Ranking nanobody variants against a hemerythrin-like protein

The target is a hemerythrin-like domain-containing protein from Pseudomonadota, and the sequence shown may be just one domain of it. The site considered here is mostly helical, with a few loop residues.

Target sequence: MTPIRDYMSGDHRRCDDLFAAVEQSLAQPDPALPAQLFADFCQATLAHFQAEEETLFPAFEQATGIRMGPTQMMRLEHVQMRSLMDEARQALAAGDQDDYLGAAETLLILMQQHNLKEENVLYPMCDEHLAGHAGELLPLLQKTTGSAQS

Starting binder, a 123-residue nanobody: QLQLVETGGGLVKPGGSLRLSCVVSGFNVSRAPFAWVRQAPGKELEWVSTILDIFNFSYYEDSVRGRFTISTDNAKNTLYLQMSSLKPEDTAVYYCARDRNFLSRDPEGFDPWGQGTQVTVSS

Folding the sequences together gives this model.
């Protein structure tokens, strides 16, 4: 039974869908639409990071005693992803589609690799070590990620 | 089917070195925690070290920290334990195992296991 993995992986799919909507909007005639959709993607993704950084990762670290391991690597990747999201957002605001596409392609590759590590390894480890705490953790994760849904 | 085969054990003098190998089949050694565990004659199983390669993370029991190094070679799907400054107390059968319960040190958390390789440290 993997309630943490199931929920958090589903939230990755929500963020993926929002990113795909941005990519589709680039072929459409409204030049303001990609910037609006990218803001929605960022809001969802930052809420996902917040749920992990403020709730899930600290709970895992307390349960295992490991603070300089997998969760620290994920926090460092979150910093990289935030930086790329800022670059992409600024490029869209400046109308610089080439800079946007470069930052977005790098972000997509990083995001895919990041999510695979969490879904296949870290989230299952969370379910193993936090099984007795899923009832209290899952509502908090849902509240934090749900605050970003439109 | 996940299979683990250890090699590299032998007889060494105190202060010597050995490198143990564990060939992993049926699973990618970098994508799950893998451990070395040892059992001295008449003793309980003792966790030695765990690596979770995809996160660049390794962790050691205090008595071996600084003397042993766990590593992987992903091209060969092989887990290693480089042992140095060996002491008679390190004499044991050494097993590699999937660490399903990550750092719990509970024997039920290691499954499956290799067949083991004997390390003997004596003058």
């Amino acid at each position: 039974m993997t309630p943490i993995r199931d929920y958090m992986s589903g939230d990755h799919r929500r963020c993926d869908d929002l990113f795909a909507a941005v990519e589709q909007s680039l072929a459409q005639p409204d030049p303001a639409l990609p910037a609006q959709l990218f803001a929605d993607f960022c809001q969802a993704t930052l809420a996902h990071f917040q749920a992990e950084e403020e709730t899930l990762f600290p709970a895992f670290e307390q349960a295992t005693g490991i603070r300089m391991g997998p969760t620290q690597m994920m926090r460092l990747e979150h910093v990289q992803m935030r930086s790329l999201m800022d670059e992409a957002r600024q490029a869209l605001a400046a109308g610089d589609q080439d800079d946007y596409l470069g930052a977005a392609e790098t972000l997509l590759i990083l995001m895919q690799q990041h999510n695979l590590k969490e879904e296949n390894v870290l989230y299952p480890m969370c379910d193993e070590h936090l099984a007795g705490h899923a009832g209290e953790l899952l509502p908090l994760l849902q509240k934090t990620t749900g605050s970003a849904q439109s | 089917q996940l299979q683990l085969v250890e090699t590299g054990g032998g007889l060494v003098k105190p202060g010597g070195s050995l490198r143990l190998s564990c060939v992993v089949s049926g699973f990618n050694v970098s994508r799950a925690p893998f451990a070395w565990v040892r059992q001295a004659p008449g003793k309980e199983l003792e966790w030695v070290s765990t690596i979770l390669d995809i996160f660049n993370f390794s962790y050691y029991e205090d008595s071996v920290r600084g003397r042993f190094t766990i590593s992987t070679d992903n091209a060969k799907n092989t887990l290693y334990l480089q042992m140095s400054s060996l002491k008679p107390e390190d004499t044991a059968v050494y097993y590699c195992a999937r660490d399903r319960n990550f750092l719990s040190r509970d024997p039920e958390g290691f499954d499956p296991w290799g067949q083991g390789t004997q390390v003997t440290v004596s003058s």

All structures and binding effects here come from computation rather than measurement. Residues are numbered sequentially along each chain, not by an antibody scheme. Every swap is in the binder, and each candidate is built from and compared with the best design so far.

Candidate 1. Problem: Is affinity likely to rise or fall with three CDR2 swaps, I to L at position 54, F to Y at 55 and F to W at 57? Solution: It is predicted to fall. Neither this candidate nor the start can be placed reliably on the target, so contacts offer no explanation. The start stays.

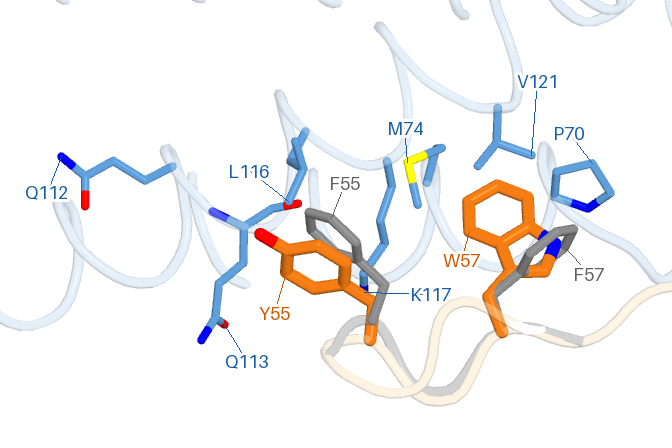
F to Y at 55 and F to W at 57, with the old binder overlaid on the new pose, old side chains gray, new ones orange, and target residues including P70, M74, K117 and V121 blue. In every panel, a dashed line is a polar contact in that particular model; the text counts only contacts that most of the models share.

Candidate 2. Problem: What verdict would you give L to F at position 52 and N to S at 56 in CDR2, with R to Y at 100 in CDR3? Solution: Unfavourable; predicted binding goes down. Again there is no trustworthy pose, and no single swap can be blamed. All three are dropped.

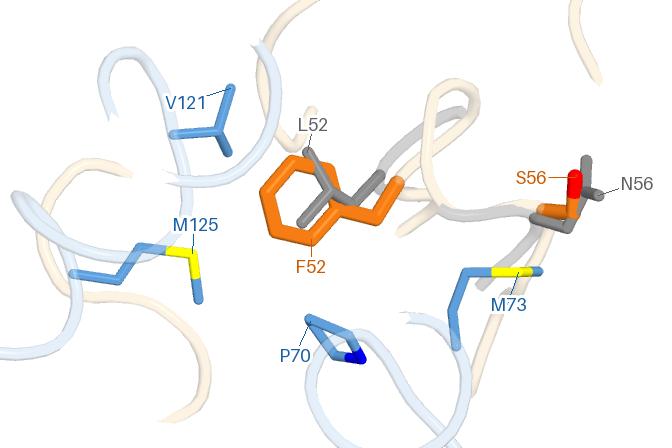
L to F at 52 and N to S at 56, with target P70, M73, V121 and M125.

Candidate 3. Problem: Suppose CDR3 carries N to R at position 101. Is this a poorer binder? Solution: No, it is predicted to be a better one. A credible pose now appears, with R101 hydrogen-bonding to the backbone of target E128 and resting against target H129. Arginine's reach and hydrogen-bond donors plausibly anchor the loop. R101 is carried forward.

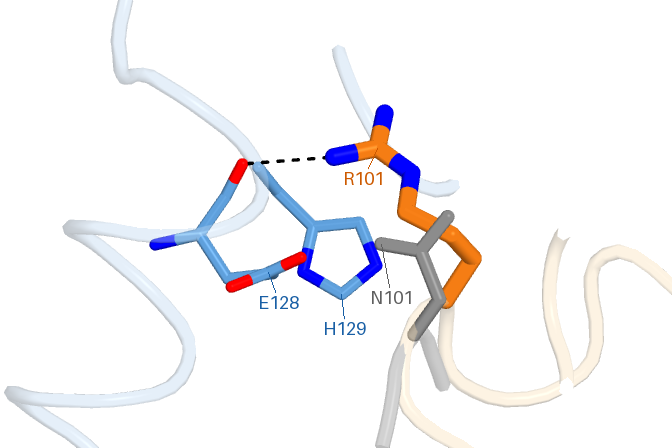
N to R at 101, with target E128 and H129.

Candidate 4. Problem: Is R to Y at position 101 bad news for binding? Solution: Yes, modelled binding suffers. Where arginine engages target E128 and H129, tyrosine leaves the binder's placement uncertain. A rigid ring probably cannot reproduce that arrangement, and R101 stays.

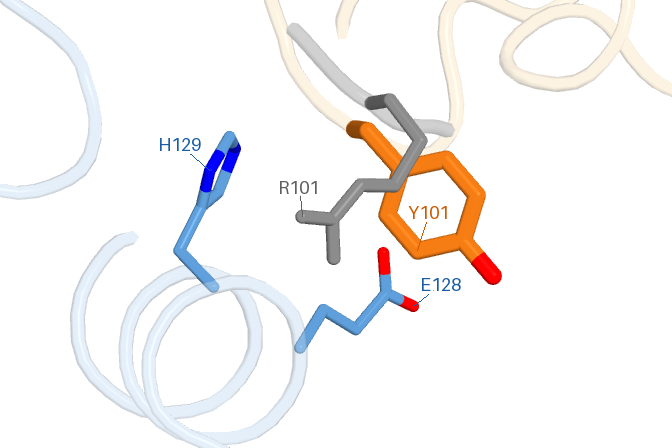
R to Y at 101, with target E128 and H129.

Candidate 5. Problem: Is L to G at position 103, in CDR3, likely to gain or lose affinity? Solution: A gain is predicted. Leucine lies against target I66, whereas glycine only grazes target T64 and I66. Binder L52 picks up target P70, binder F57 trades P70 for target I66 and M68, and binder R100 leaves target E128. Removing the side chain may let neighbouring residues settle more favourably. G103 is kept.

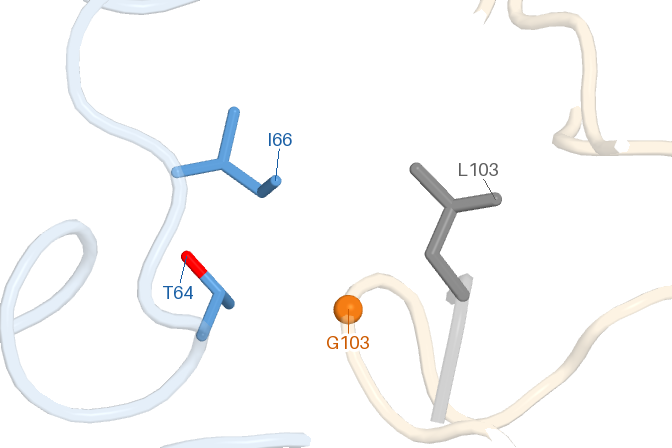
L to G at 103, with target T64 and I66.

Candidate 6. Problem: How would you judge F to Y at position 102, in CDR3? Solution: Very unfavourable; computed binding drops sharply. Phenylalanine nestles among target F60, T64, I66, P70 and M125, while its backbone hydrogen-bonds to target H129. Tyrosine yields no dependable pose, perhaps because this largely nonpolar patch has neither room nor a partner for a hydroxyl. The swap is dropped.

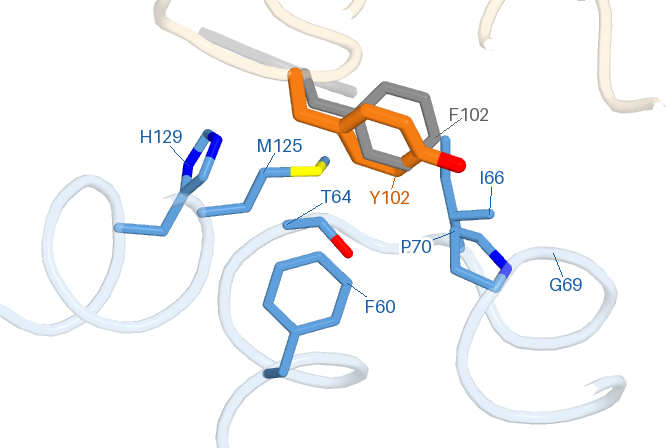
F to Y at 102, with target residues including F60, I66, P70 and M125.

Candidate 7. Problem: Suppose we combine R to M at position 31 in CDR1, N to D at 56 and F to I at 102. Does the binder get poorer? Solution: No, it is predicted to be far better. M31 meets target V121 as arginine does, and D56, like asparagine, only skims target M73. I102 keeps target I66, M125 and the backbone bond to H129, but gives up F60, T64 and P70. Binder L52 shifts from target P70 to V121, binder F57 regains P70, and binder R101 renews its bond to the target E128 backbone. A smaller hydrophobe at 102 may help the loops seat, but no swap is isolated here. All three go forward.

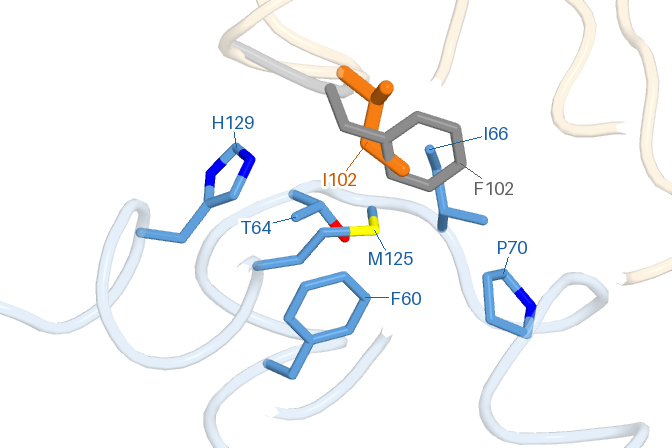
F to I at 102, with target F60, T64, I66, P70, M125 and H129.

Candidate 8. Problem: Does M to A at position 31 spell trouble? Solution: Yes, predicted binding weakens. Methionine presses against target V121, which alanine scarcely reaches. Arginine also makes that contact, so side-chain length seems to matter. M31 stays.

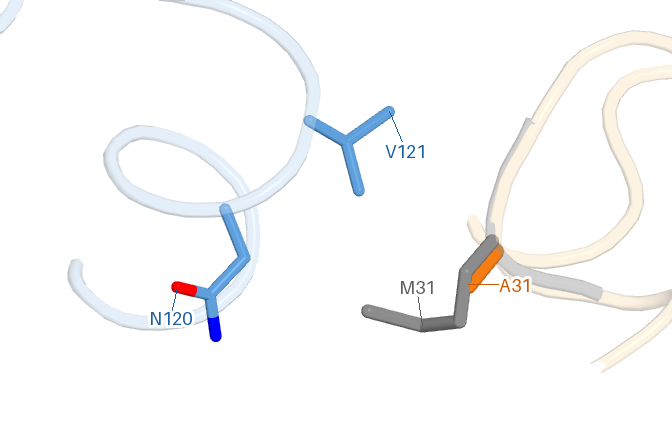
M to A at 31, with target N120 and V121.

Candidate 9. Problem: Should P to M at position 33, in CDR1, raise or lower affinity? Solution: It is expected to lower it. Proline sits against target M125, while methionine hardly meets it. Binder M31 moves from target V121 to L116, binder I54 loses V121, and binder Y59 loses target I66. A new salt bridge from binder R101 to target E128 and a contact from binder I102 to target F60 do not compensate. Proline may hold the loop in a useful shape, and it is retained.

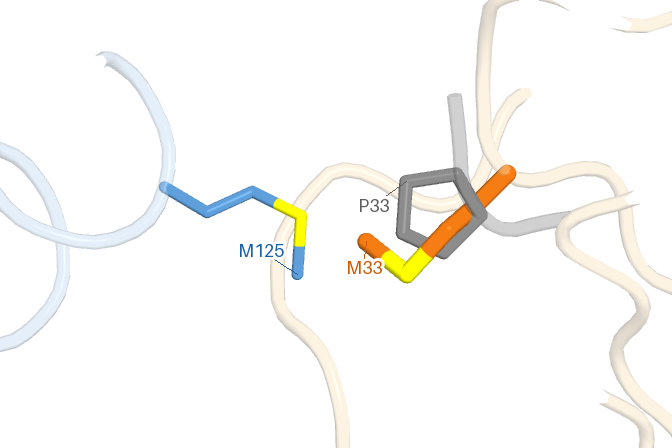
P to M at 33, with target M125.

Candidate 10. Problem: What is your verdict on Y to F at position 59, in CDR2? Solution: Unfavourable; modelled binding goes down. Both rings lean on target I66, so the contacts do not explain the value of the hydroxyl. Y59 stays.

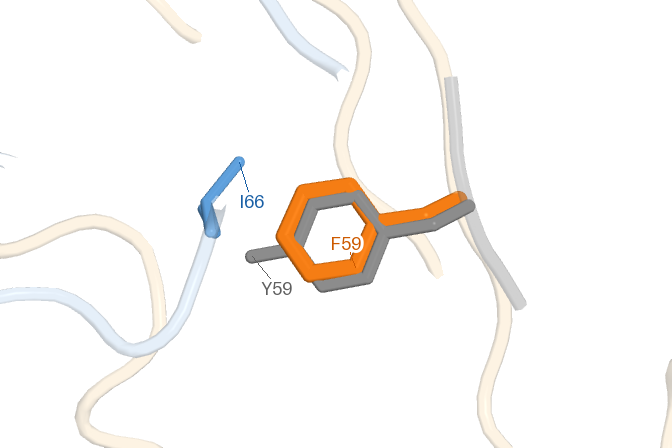
Y to F at 59, with target I66.

Candidate 11. Problem: Imagine L to Y at position 52, R to A at 101 and I to F at 102 together. Is the binder poorer? Solution: Yes, far poorer in the prediction. Beforehand, L52 touches target V121 and M125, R101 engages target E128 and H129, and I102 covers target I66 and M125. Afterwards no convincing pose remains. Crowding near M125 and loss of the arginine could both contribute, but cannot be separated. None is kept.

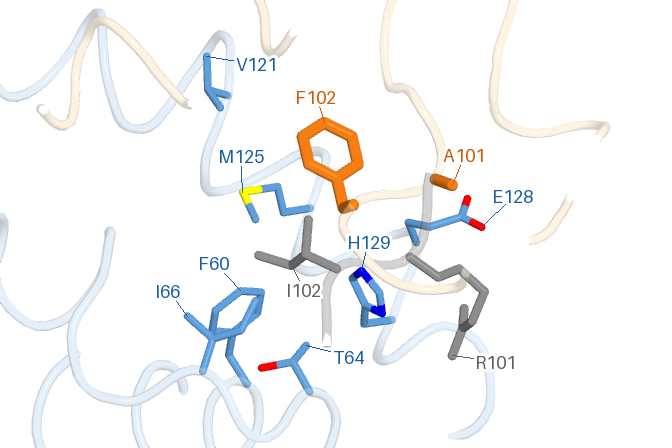
I to F at 102 and R to A at 101, with target residues including I66, M125, E128 and H129.

Candidate 12. Problem: Is I to E at position 54 bad news? Solution: Yes, predicted binding suffers badly. Isoleucine fits against target K117 and V121, whereas glutamate merely brushes target M73 and K117, forming no salt bridge. Binder M31 also loses V121, and binder F57 loses target M68. This spot apparently rewards nonpolar packing despite the nearby lysine. I54 stays.

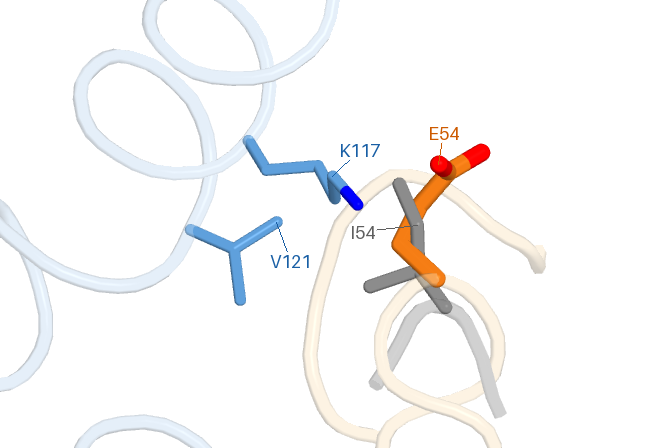
I to E at 54, with target K117 and V121.

Candidate 13. Problem: Is G to T at position 103 likely to gain or lose affinity? Solution: A large loss is predicted. Threonine makes fuller contact with target T64 and I66 than glycine does. However, binder P33 loses target M125, binder Y59 loses I66, and binder R101 shifts its packing from target H129 to E128. Since leucine also ranks below glycine, a side chain here probably disturbs the wider fit. G103 stays.

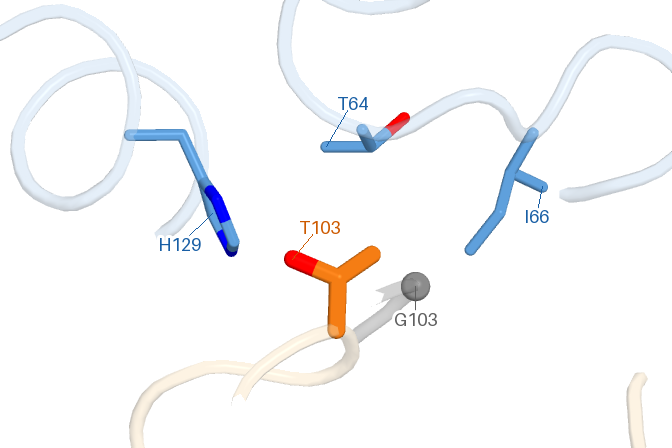
G to T at 103, with target T64, I66 and H129.

Candidate 14. Problem: What verdict does R to S at position 101 deserve? Solution: Strongly unfavourable; computed binding falls steeply. Serine lacks arginine's bond to the target E128 backbone and only just reaches target H129. Binder I102 also loses its backbone bond to H129, suggesting that arginine helps position its neighbour. R101 is retained.

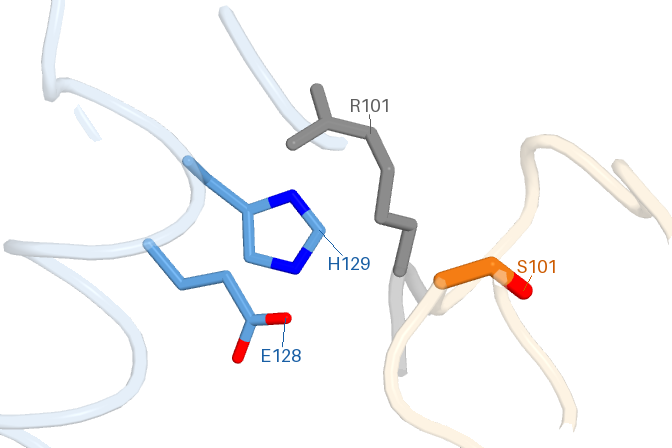
R to S at 101, with target E128 and H129.

Candidate 15. Problem: Suppose we make P to A at position 33, R to N at 101 and I to V at 102. Is the result a poorer binder? Solution: Yes, it is predicted to be poorer. A33 has no stable contact to replace proline's with target M125. N101 hydrogen-bonds to target H129 instead of the E128 backbone, V102 preserves isoleucine's contacts, and binder L52 loses target V121. The shorter side chains may loosen the fit, though blame cannot be assigned to one. The swaps are dropped.

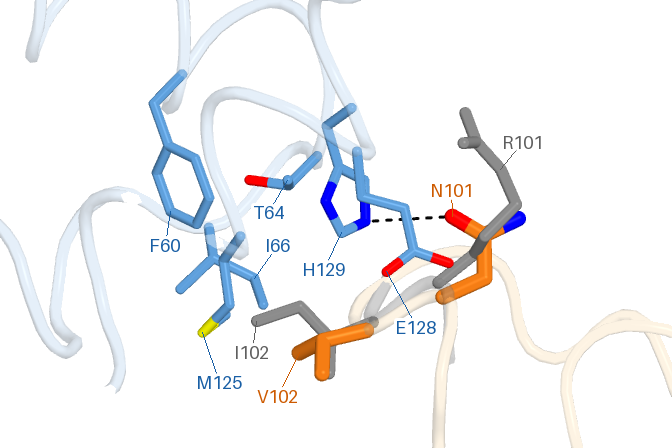
I to V at 102 and R to N at 101, with target residues including I66, M125, E128 and H129.

The best design overall is candidate 7, which differs from the start by carrying M31, D56, R101, I102 and G103. It is predicted to bind far better than the start, with a confidently modelled interface.

Final sequence: QLQLVETGGGLVKPGGSLRLSCVVSGFNVSMAPFAWVRQAPGKELEWVSTILDIFDFSYYEDSVRGRFTISTDNAKNTLYLQMSSLKPEDTAVYYCARDRRIGSRDPEGFDPWGQGTQVTVSS

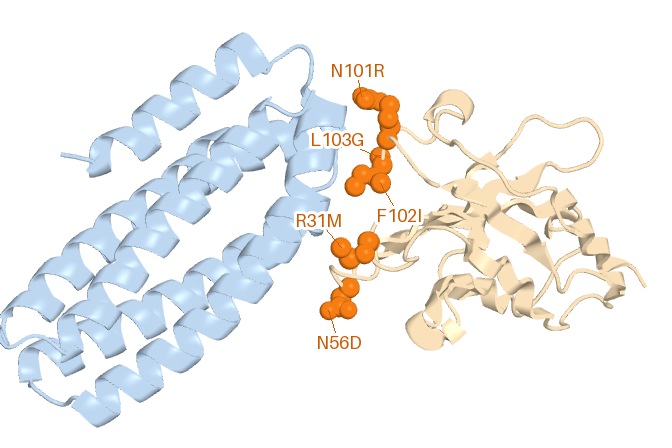
The whole final complex, with the target pale blue, the binder pale orange and side chains that differ from the start as orange spheres.

What does this target want from a binder? The predictions favour a broad hydrophobic face with a polar anchor. Binder M31, P33, L52 and I54 together cover target K117, V121 and M125. Among the binder's aromatics, F55 spans target P70, M73, M74, K117 and V121, F57 lies along target I66, M68, G69 and P70, and Y59 meets I66. L52, F55 and F57 are never swapped alone, so their case rests mainly on contacts.

In CDR3, the predictions favour arginine at 101 to reach target E128 and H129, a nonpolar residue such as isoleucine at 102 against target I66 and M125, and glycine at 103. They disfavour shortening 31 to alanine, replacing P33 or R101, putting glutamate at 54, removing the hydroxyl at 59, placing tyrosine at 102 and adding a side chain at 103.